# Side-chain swaps in a minibinder against a bacterial peroxiredoxin

The target was a bacterial thioredoxin-dependent peroxiredoxin.

Target sequence: MANRENKKLTRAKDSKSDDQRRLTHPLEGAKAPAFELPDGSGRSISLDELLKASNLVLYFYPRDMTSGCTTQACSFSDRSNEIRKLGAQVIGISADSPSSHAKFAAKYDLKFPLLSDPENRVTNAYGVYKKKSLYGREFMGIERTTFIIDRSGLVRRVFTKVKVNGHIEEVLAALQDLRC

Starting binder sequence: QHFNPRVFTLAEVYRFLRMMSRRLGRPLGLTPDELANNPELGREWTKYMERRDRRKEREERRRQ

In silico complex, binder last:
């Protein structure tokens, strides 16, 4: 990469150096790590299979049936027709079991699959299984993150440390930009 | 081998939530982030972890 700030980011004349540019996720602009994971019915679904159909909004969330994760899933589901018209589909990943995902999806009538990664292997491959803090103590957990992946398997956008409120709008905007 | 009180696993959070769910008589399905935003449960979590620390330190002294 012909950058002058010595890394993937340049801030010389054109880079308009700013903190936001220097904090991009390592996978942005890279090939999405492959996976094959069971959905709520136990059916195995692969990244390659998903990308044959459309671009992908792939999001990682901490746990089924919790307040923030429910709001996030419902916001994606409520806008799923809009996402599809923009050439994408939604897939969620967490460490919950396929059975948990099936119950979660049924309870909230979610219009997209949830995939089970109980050992956090895919979560770790995407770099979102991270050290986190709770009341001054540390643990490993999923950082809420959303990836926009195009049909060629390229990660076009990453939203790290997602705050659920307003997130659907920034995803839709990114999908609009991708089509342009 | 050496107990580090500054680190824990998610299993501890779920154990705590099960304990509180039984005490309160209702299910508690919270992420750590949601627990961080609940001051009353946060105070109980802090007490729980302080008790866990004292127990672990006693156990470590016995093994020395």
């Amino acid at each position: 990469m012909a950058n002058r700030e010595n890394k993937k980011l340049t801030r010389a004349k054109d880079s308009k150096s700013d903190d936001q540019r220097r904090l991009t996720h390592p996978l942005e602009g890279a090939k999405a790590p492959a996976f094959e994971l069971p959905d709520g019915s136990g059916r195995s679904i692969s990244l390659d299979e998903l990308l044959k159909a459309s671009n992908l909004v792939l999001y990682f969330y901490p746990r089924d049936m919790t307040s923030g994760c429910t709001t996030q899933a419902c916001s994606f589901s409520d806008r799923s027709n809009e996402i599809r018209k923009l050439g994408a589909q939604v897939i969620g990943i967490s460490a919950d079991s396929p059975s948990s995902h099936a119950k979660f999806a049924a309870k909230y009538d979610l219009k997209f699959p949830l995939l089970s990664d109980p050992e956090n292997r895919v979560t770790n491959a995407y770099g979102v299984y991270k050290k986190k803090s709770l009341y001054g103590r540390e643990f490993m957990g999923i950082e809420r993150t959303t990836f926009i992946i195009d049909r060629s398997g390229l990660v076009r956008r990453v939203f790290t440390k997602v705050k659920v409120n307003g997130h659907i709008e920034e995803v839709l905007a990114a999908l609009q930009d991708l089509r342009c | 081998q050496h107990f580090n009180p500054r680190v824990f696993t998610l299993a501890e959070v779920y154990r705590f939530l099960r304990m509180m769910s039984r005490r309160l008589g209702r299910p508690l399905g919270l992420t750590p982030d949601e627990l961080a935003n609940n001051p009353e449960l946060g105070r109980e979590w802090t007490k729980y972890m302080e008790r866990r620390d004292r127990r672990k330190e006693r156990e470590e002294r016995r093994r020395q």

All structures and effects on binding were computed predictions, not measurements.

## 1. Phe8His and Glu50Ala

Swapping Phe8His and Glu50Ala into the starting binder, the first reference, was predicted to diminish binding greatly. In the binder's opening loop, Phe8 had nestled against target Leu134, Arg137, Glu138 and Phe139, with a backbone hydrogen bond to Glu138. Binder Glu50, in helix 3, had only grazed target Arg137. The variant could not be placed reliably on the target. A smaller, more polar ring probably suited this largely nonpolar contact poorly, although neither swap was tested alone.

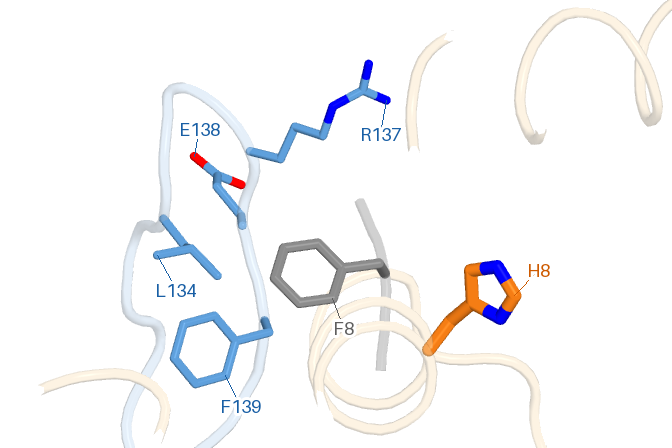
Phe8His overlaid on the reference pose, with the old side chain gray, the new one orange, and target Leu134, Arg137, Glu138 and Phe139 blue. Dashes in these pictures mark polar contacts in a single prediction; the text counts only contacts that most of the models share.

## 2. Arg6Glu and Glu34Tyr

With Arg6Glu and Glu34Tyr, predicted binding was far weaker than for the reference. Binder loop residue Arg6 had paired its backbone with that of target Glu138, while Glu34, in binder helix 2, had hydrogen-bonded to the backbone of target Gly68. No dependable complex emerged. The new negative charge may have been repelled by target Glu138, or the bulky tyrosine may have failed to replace the bond to Gly68.

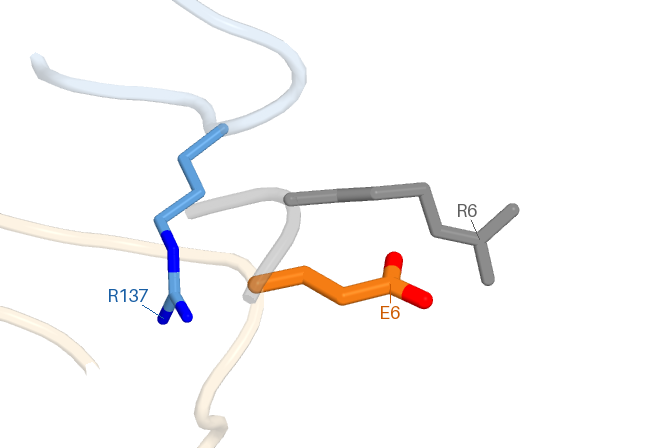
Arg6Glu shown with target Arg137.

## 3. Pro5Gln and Trp45Val

The combination of Pro5Gln and Trp45Val was predicted to be severely damaging. The binder's loop backbone at Pro5 had hydrogen-bonded to target Arg137, and Trp45, in binder helix 3, had lain against target Leu134 and Tyr135. The variant's binding mode was uncertain. Valine was probably too small to cover the surface that tryptophan had covered, and removing proline may also have loosened the loop.

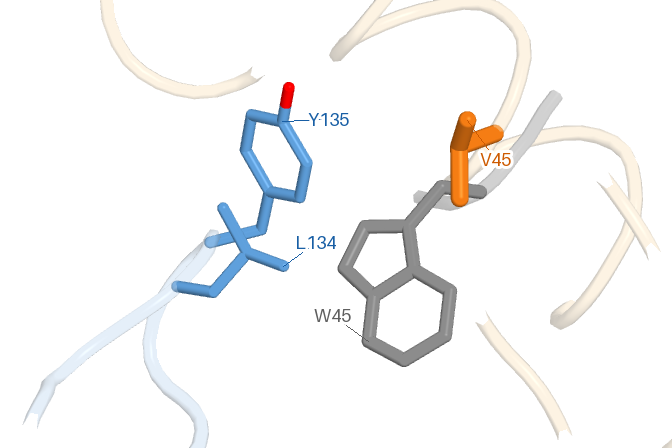
Trp45Val beside target Leu134 and Tyr135.

## 4. Tyr14His and Thr46Asn

Together, Tyr14His and Thr46Asn were predicted to boost binding, and this variant became the reference. In binder helix 1, Tyr14 had rested against target Arg63. Histidine kept that contact and added a hydrogen bond, as suits a ring whose unprotonated nitrogen can accept one from arginine. Position 46, in binder helix 3, only brushed target Tyr135 before and after. The new bond was a plausible source of the gain, but the two swaps were not separated.

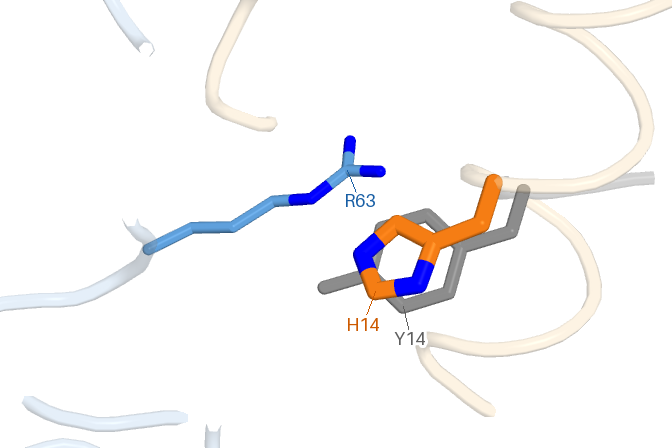
Tyr14His beside target Arg63.

## 5. Met49Tyr and Asp53Asn

Predicted binding became much weaker with Met49Tyr and Asp53Asn. Both positions in binder helix 3 had engaged target Arg137, Met49 through close packing and Asp53 through a salt bridge. The variant had no trustworthy placement. Asparagine lacked the charge needed for the bridge, and a rigid tyrosine may have fitted alongside the arginine less readily than flexible methionine.

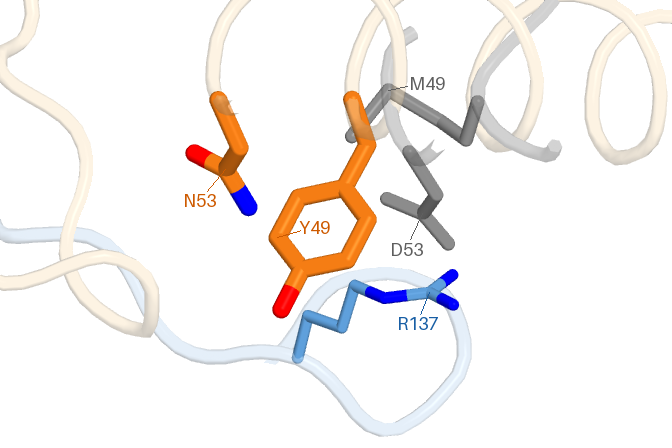
Met49Tyr and Asp53Asn shown with target Arg137.

## 6. Leu17Arg and Met49Glu

Leu17Arg with Met49Glu was predicted to diminish binding sharply. Leu17, in binder helix 1, had made only glancing contact with target Arg63, while binder Met49 had leaned on target Arg137. No reliable arrangement of the chains was found. Placing one arginine near another may have caused repulsion. Glutamate could in principle have attracted target Arg137, but it gave up methionine's nonpolar surface.

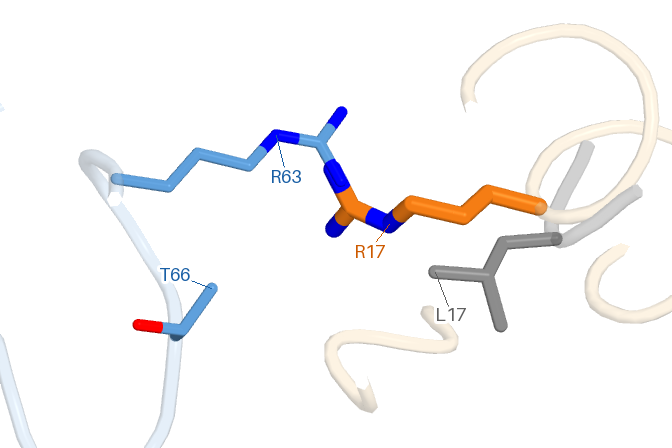
Leu17Arg overlaid on the reference pose, with target Arg63 and Thr66.

## 7. Phe8Tyr and Leu30Ala

The swaps Phe8Tyr and Leu30Ala were predicted to be highly damaging. Binder Phe8 had sat among target Leu134, Arg137, Glu138 and Phe139, whereas Leu30, in the loop before binder helix 2, had only skimmed target Thr66. The variant could not be positioned with confidence. As in trial 1, a more polar ring at position 8 may have been unwelcome, though trimming Leu30 could also have disturbed the binder's own fold.

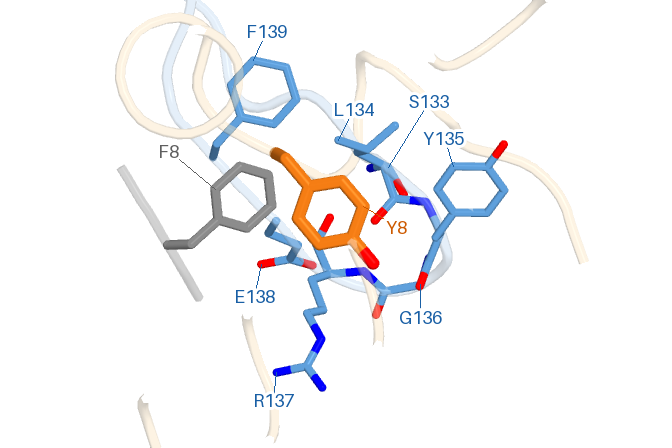
Phe8Tyr overlaid on the reference pose, with target residues Ser133 through Phe139.

## 8. Arg6Asn and Asn38Glu

Arg6Asn and Asn38Glu made predicted binding stronger, and both loop swaps entered the reference. Binder Asn6 preserved the backbone pairing with target Glu138. At binder position 38, a backbone hydrogen bond to target Tyr135 gave way to marginal contact. These contacts did not explain the gain. Both swaps made the binder less positive, which may have helped near target Arg137, although removing Arg6 had not ensured a gain in trial 2.

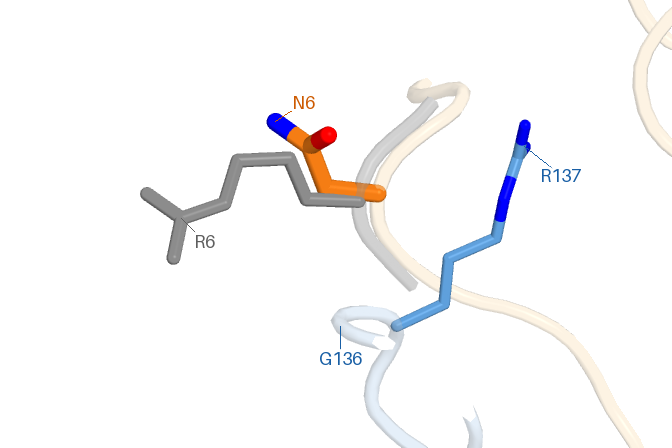
Arg6Asn shown with target Gly136 and Arg137.

## 9. Ala36Gly and Glu50Asp

Ala36Gly combined with Glu50Asp was predicted to diminish binding, so neither was kept. Position 36, in binder helix 2, retained its backbone hydrogen bond to target Tyr135. Binder Asp50 formed a salt bridge with target Arg137, which Glu50 had scarcely reached, and binder Leu35 gained contact with target Leu134. The added contacts thus did not account for the outcome. Glycine and aspartate both favor helices less than the residues they replaced, which may have offset any benefit.

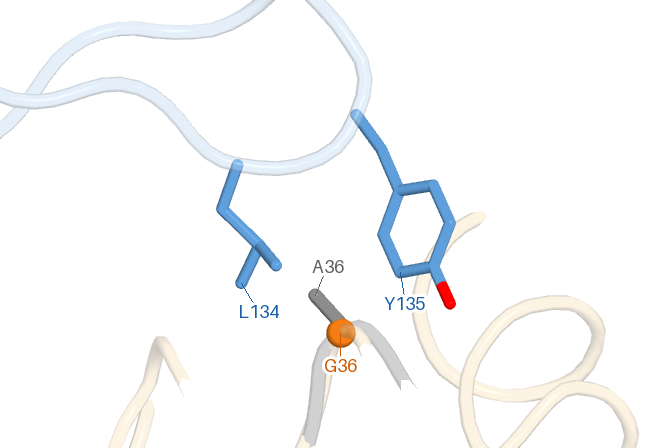
Ala36Gly beside target Leu134 and Tyr135.

## 10. Trp45Phe

On its own, Trp45Phe left predicted binding far weaker. The phenylalanine in binder helix 3 still met target Leu134 and Tyr135, so no lost partner explained the drop. Tryptophan's larger ring probably covered these residues more fully or better supported the surrounding binder. Together with trial 3, this suggested that the position needed size as well as nonpolar character.

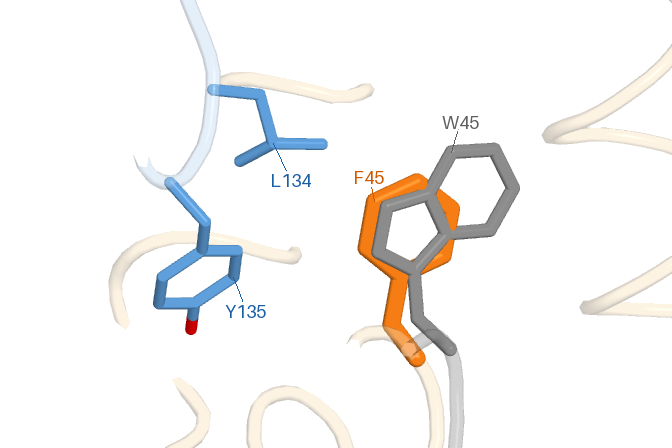
Trp45Phe beside target Leu134 and Tyr135.

## 11. Val13Phe

The single swap Val13Phe was predicted to be advantageous and was carried into the reference. Val13, in binder helix 1, had hardly reached target Leu134, whereas phenylalanine settled against it. Binder Pro32 and Leu35 also gained contact with that leucine, while the backbones of binder Leu35 and Ala36 lost their hydrogen bonds to target Tyr135. A fuller hydrophobic enclosure of target Leu134 apparently outweighed those losses.

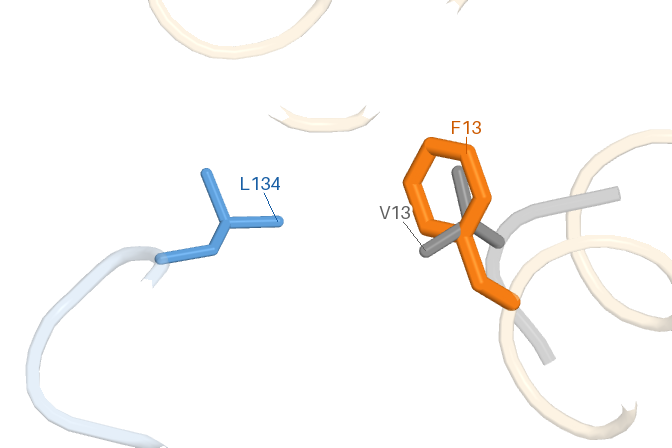
Val13Phe beside target Leu134.

## 12. Phe13Leu and Thr31Leu

Introducing Phe13Leu and Thr31Leu weakened predicted binding. Binder Leu13 made no lasting contact with the target, while loop residue Leu31 lay against target Pro62 and Thr66 as threonine had. Elsewhere, binder Asp33 lost its salt bridge to target Lys132, and binder Glu34 and Leu35 lost their packing with target Ser67 and Leu134, respectively. Leucine, like valine, seemed too short at position 13, although the swap at position 31 may have contributed.

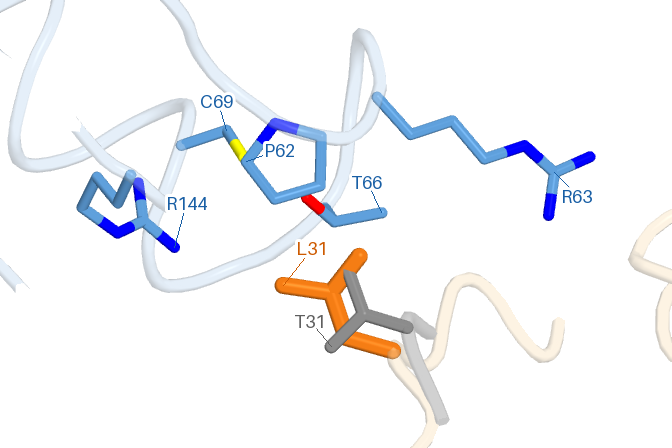
Thr31Leu shown with target Pro62, Arg63, Thr66, Cys69 and Arg144.

## 13. Glu34Asn

Glu34Asn alone was predicted to be damaging. In the reference, binder Glu34 extended from helix 2 to lie along target Ser67 and hydrogen-bond to the backbone of Gly68. Asparagine made only faint contact with target Thr66 and Ser67. The site probably favored both glutamate's reach and its carboxylate, a good acceptor for a backbone amide.

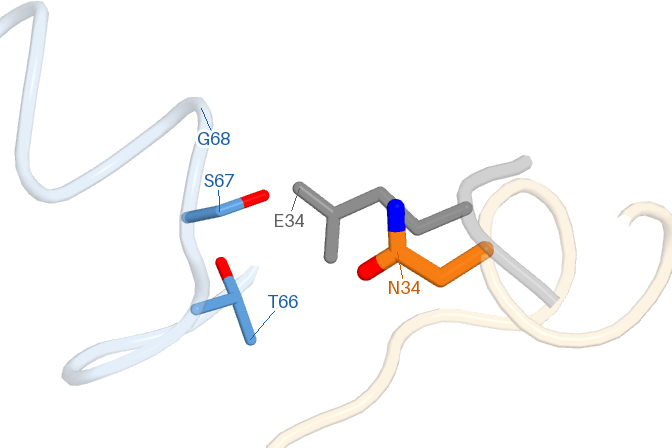
Glu34Asn beside target Thr66, Ser67 and Gly68.

## 14. His14Asp and Glu34Asn

When His14Asp accompanied Glu34Asn, predicted binding was again weaker than for the reference. Binder Asp14 exchanged histidine's hydrogen bond and packing with target Arg63 for a salt bridge, and the backbone of binder Leu30 gained a hydrogen bond to the same arginine. Binder Asn34 lost the hold on target Ser67 and Gly68 and merely grazed Thr66. The new bridge did not rescue the variant, but the effect of Asp14 alone remained unknown.

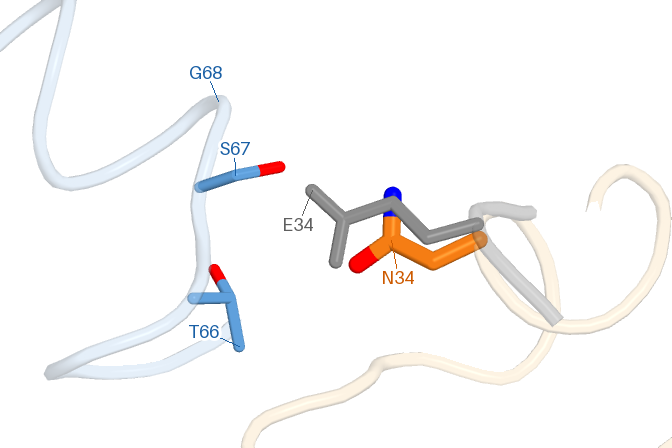
Glu34Asn in the paired variant, with target Thr66, Ser67 and Gly68.

## 15. Leu30Lys

Leu30Lys was predicted to be tolerated, leaving binding essentially unchanged, and the reference was retained. Leucine in this binder loop had lightly touched target Thr66, and lysine stayed similarly peripheral to target Arg63 and Thr66. Binder Glu34 switched from packing against target Ser67 to hydrogen-bonding with it. Position 30 appeared to contribute little directly to the interface.

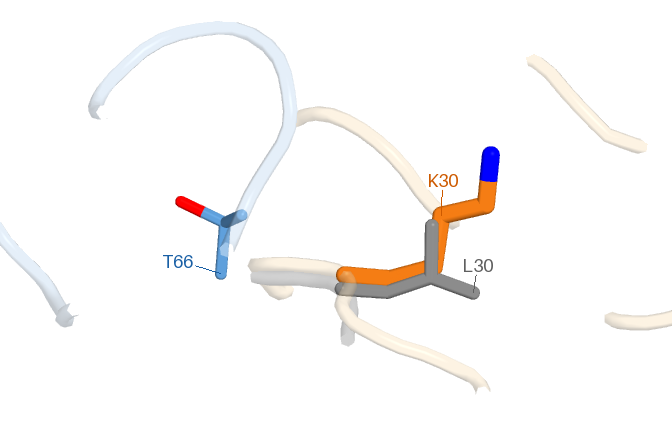
Leu30Lys shown with target Thr66.

## 16. Leu35Ile and Asp53Phe

Leu35Ile and Asp53Phe were together predicted to diminish binding greatly. In binder helix 2, isoleucine lost leucine's contact with target Leu134 and only brushed Tyr135. Binder Phe53 gave up the salt bridge to target Arg137 and found no stable partner. Binder Asn46 gained a hydrogen bond to that arginine, and binder Arg52 no longer held a like charge close to it, but these changes did not compensate. The altered branching at position 35, the lost charge at position 53, or both could have been responsible.

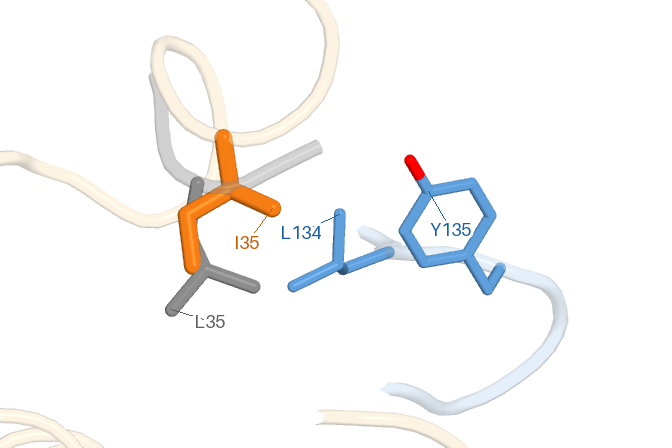
Leu35Ile beside target Leu134 and Tyr135.

## Final design and target preferences

The best design was the reference established in trial 11, carrying Arg6Asn, Val13Phe, Tyr14His, Asn38Glu and Thr46Asn. Its predicted binding was far stronger than that of the starting binder, and its interface was modelled with confidence.

Final binder sequence: QHFNPNVFTLAEFHRFLRMMSRRLGRPLGLTPDELANEPELGREWNKYMERRDRRKEREERRRQ

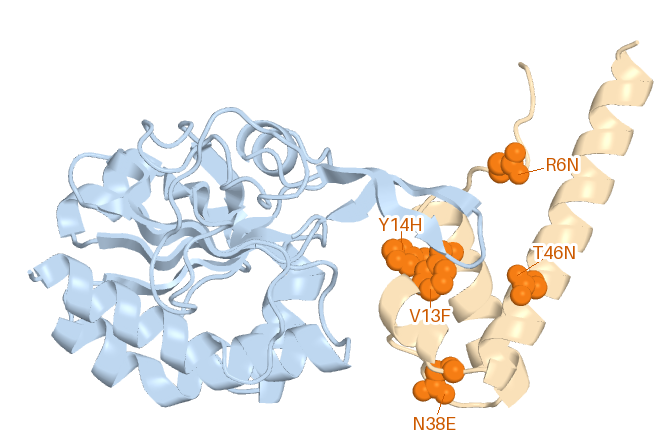
The final complex, with the target pale blue, the binder pale orange and the side chains that differ from the start shown as orange spheres.

The predictions favored a hydrophobic enclosure around target Leu134, extending to Tyr135 and Phe139 and built from binder Phe8, Leu10, Phe13, Pro32, Leu35 and Trp45. Single swaps gave the clearest evidence for large aromatic side chains, with phenylalanine preferred over valine at position 13 and tryptophan over phenylalanine at position 45.

Around this core, the favored design used well-placed polar groups. Binder Glu34 reached the backbone of target Gly68, binder His14 hydrogen-bonded to target Arg63, and binder Asp33 and Asp53 bridged to target Lys132 and Arg137, with binder Met49 flanking the latter. The binder's opening loop held target Arg137 and Glu138 through its backbone and accommodated a neutral asparagine at position 6.

The predictions argued most directly against shrinking binder Trp45 or replacing Glu34 with a shorter, neutral residue. Paired swaps also cautioned, less conclusively, against polar rings at position 8, isoleucine at 35, replacing Met49, removing the charge at 53 and introducing poor helix formers. Overall, they favored side chains large enough to close around target Leu134, whereas an added salt bridge was no guarantee of stronger predicted binding.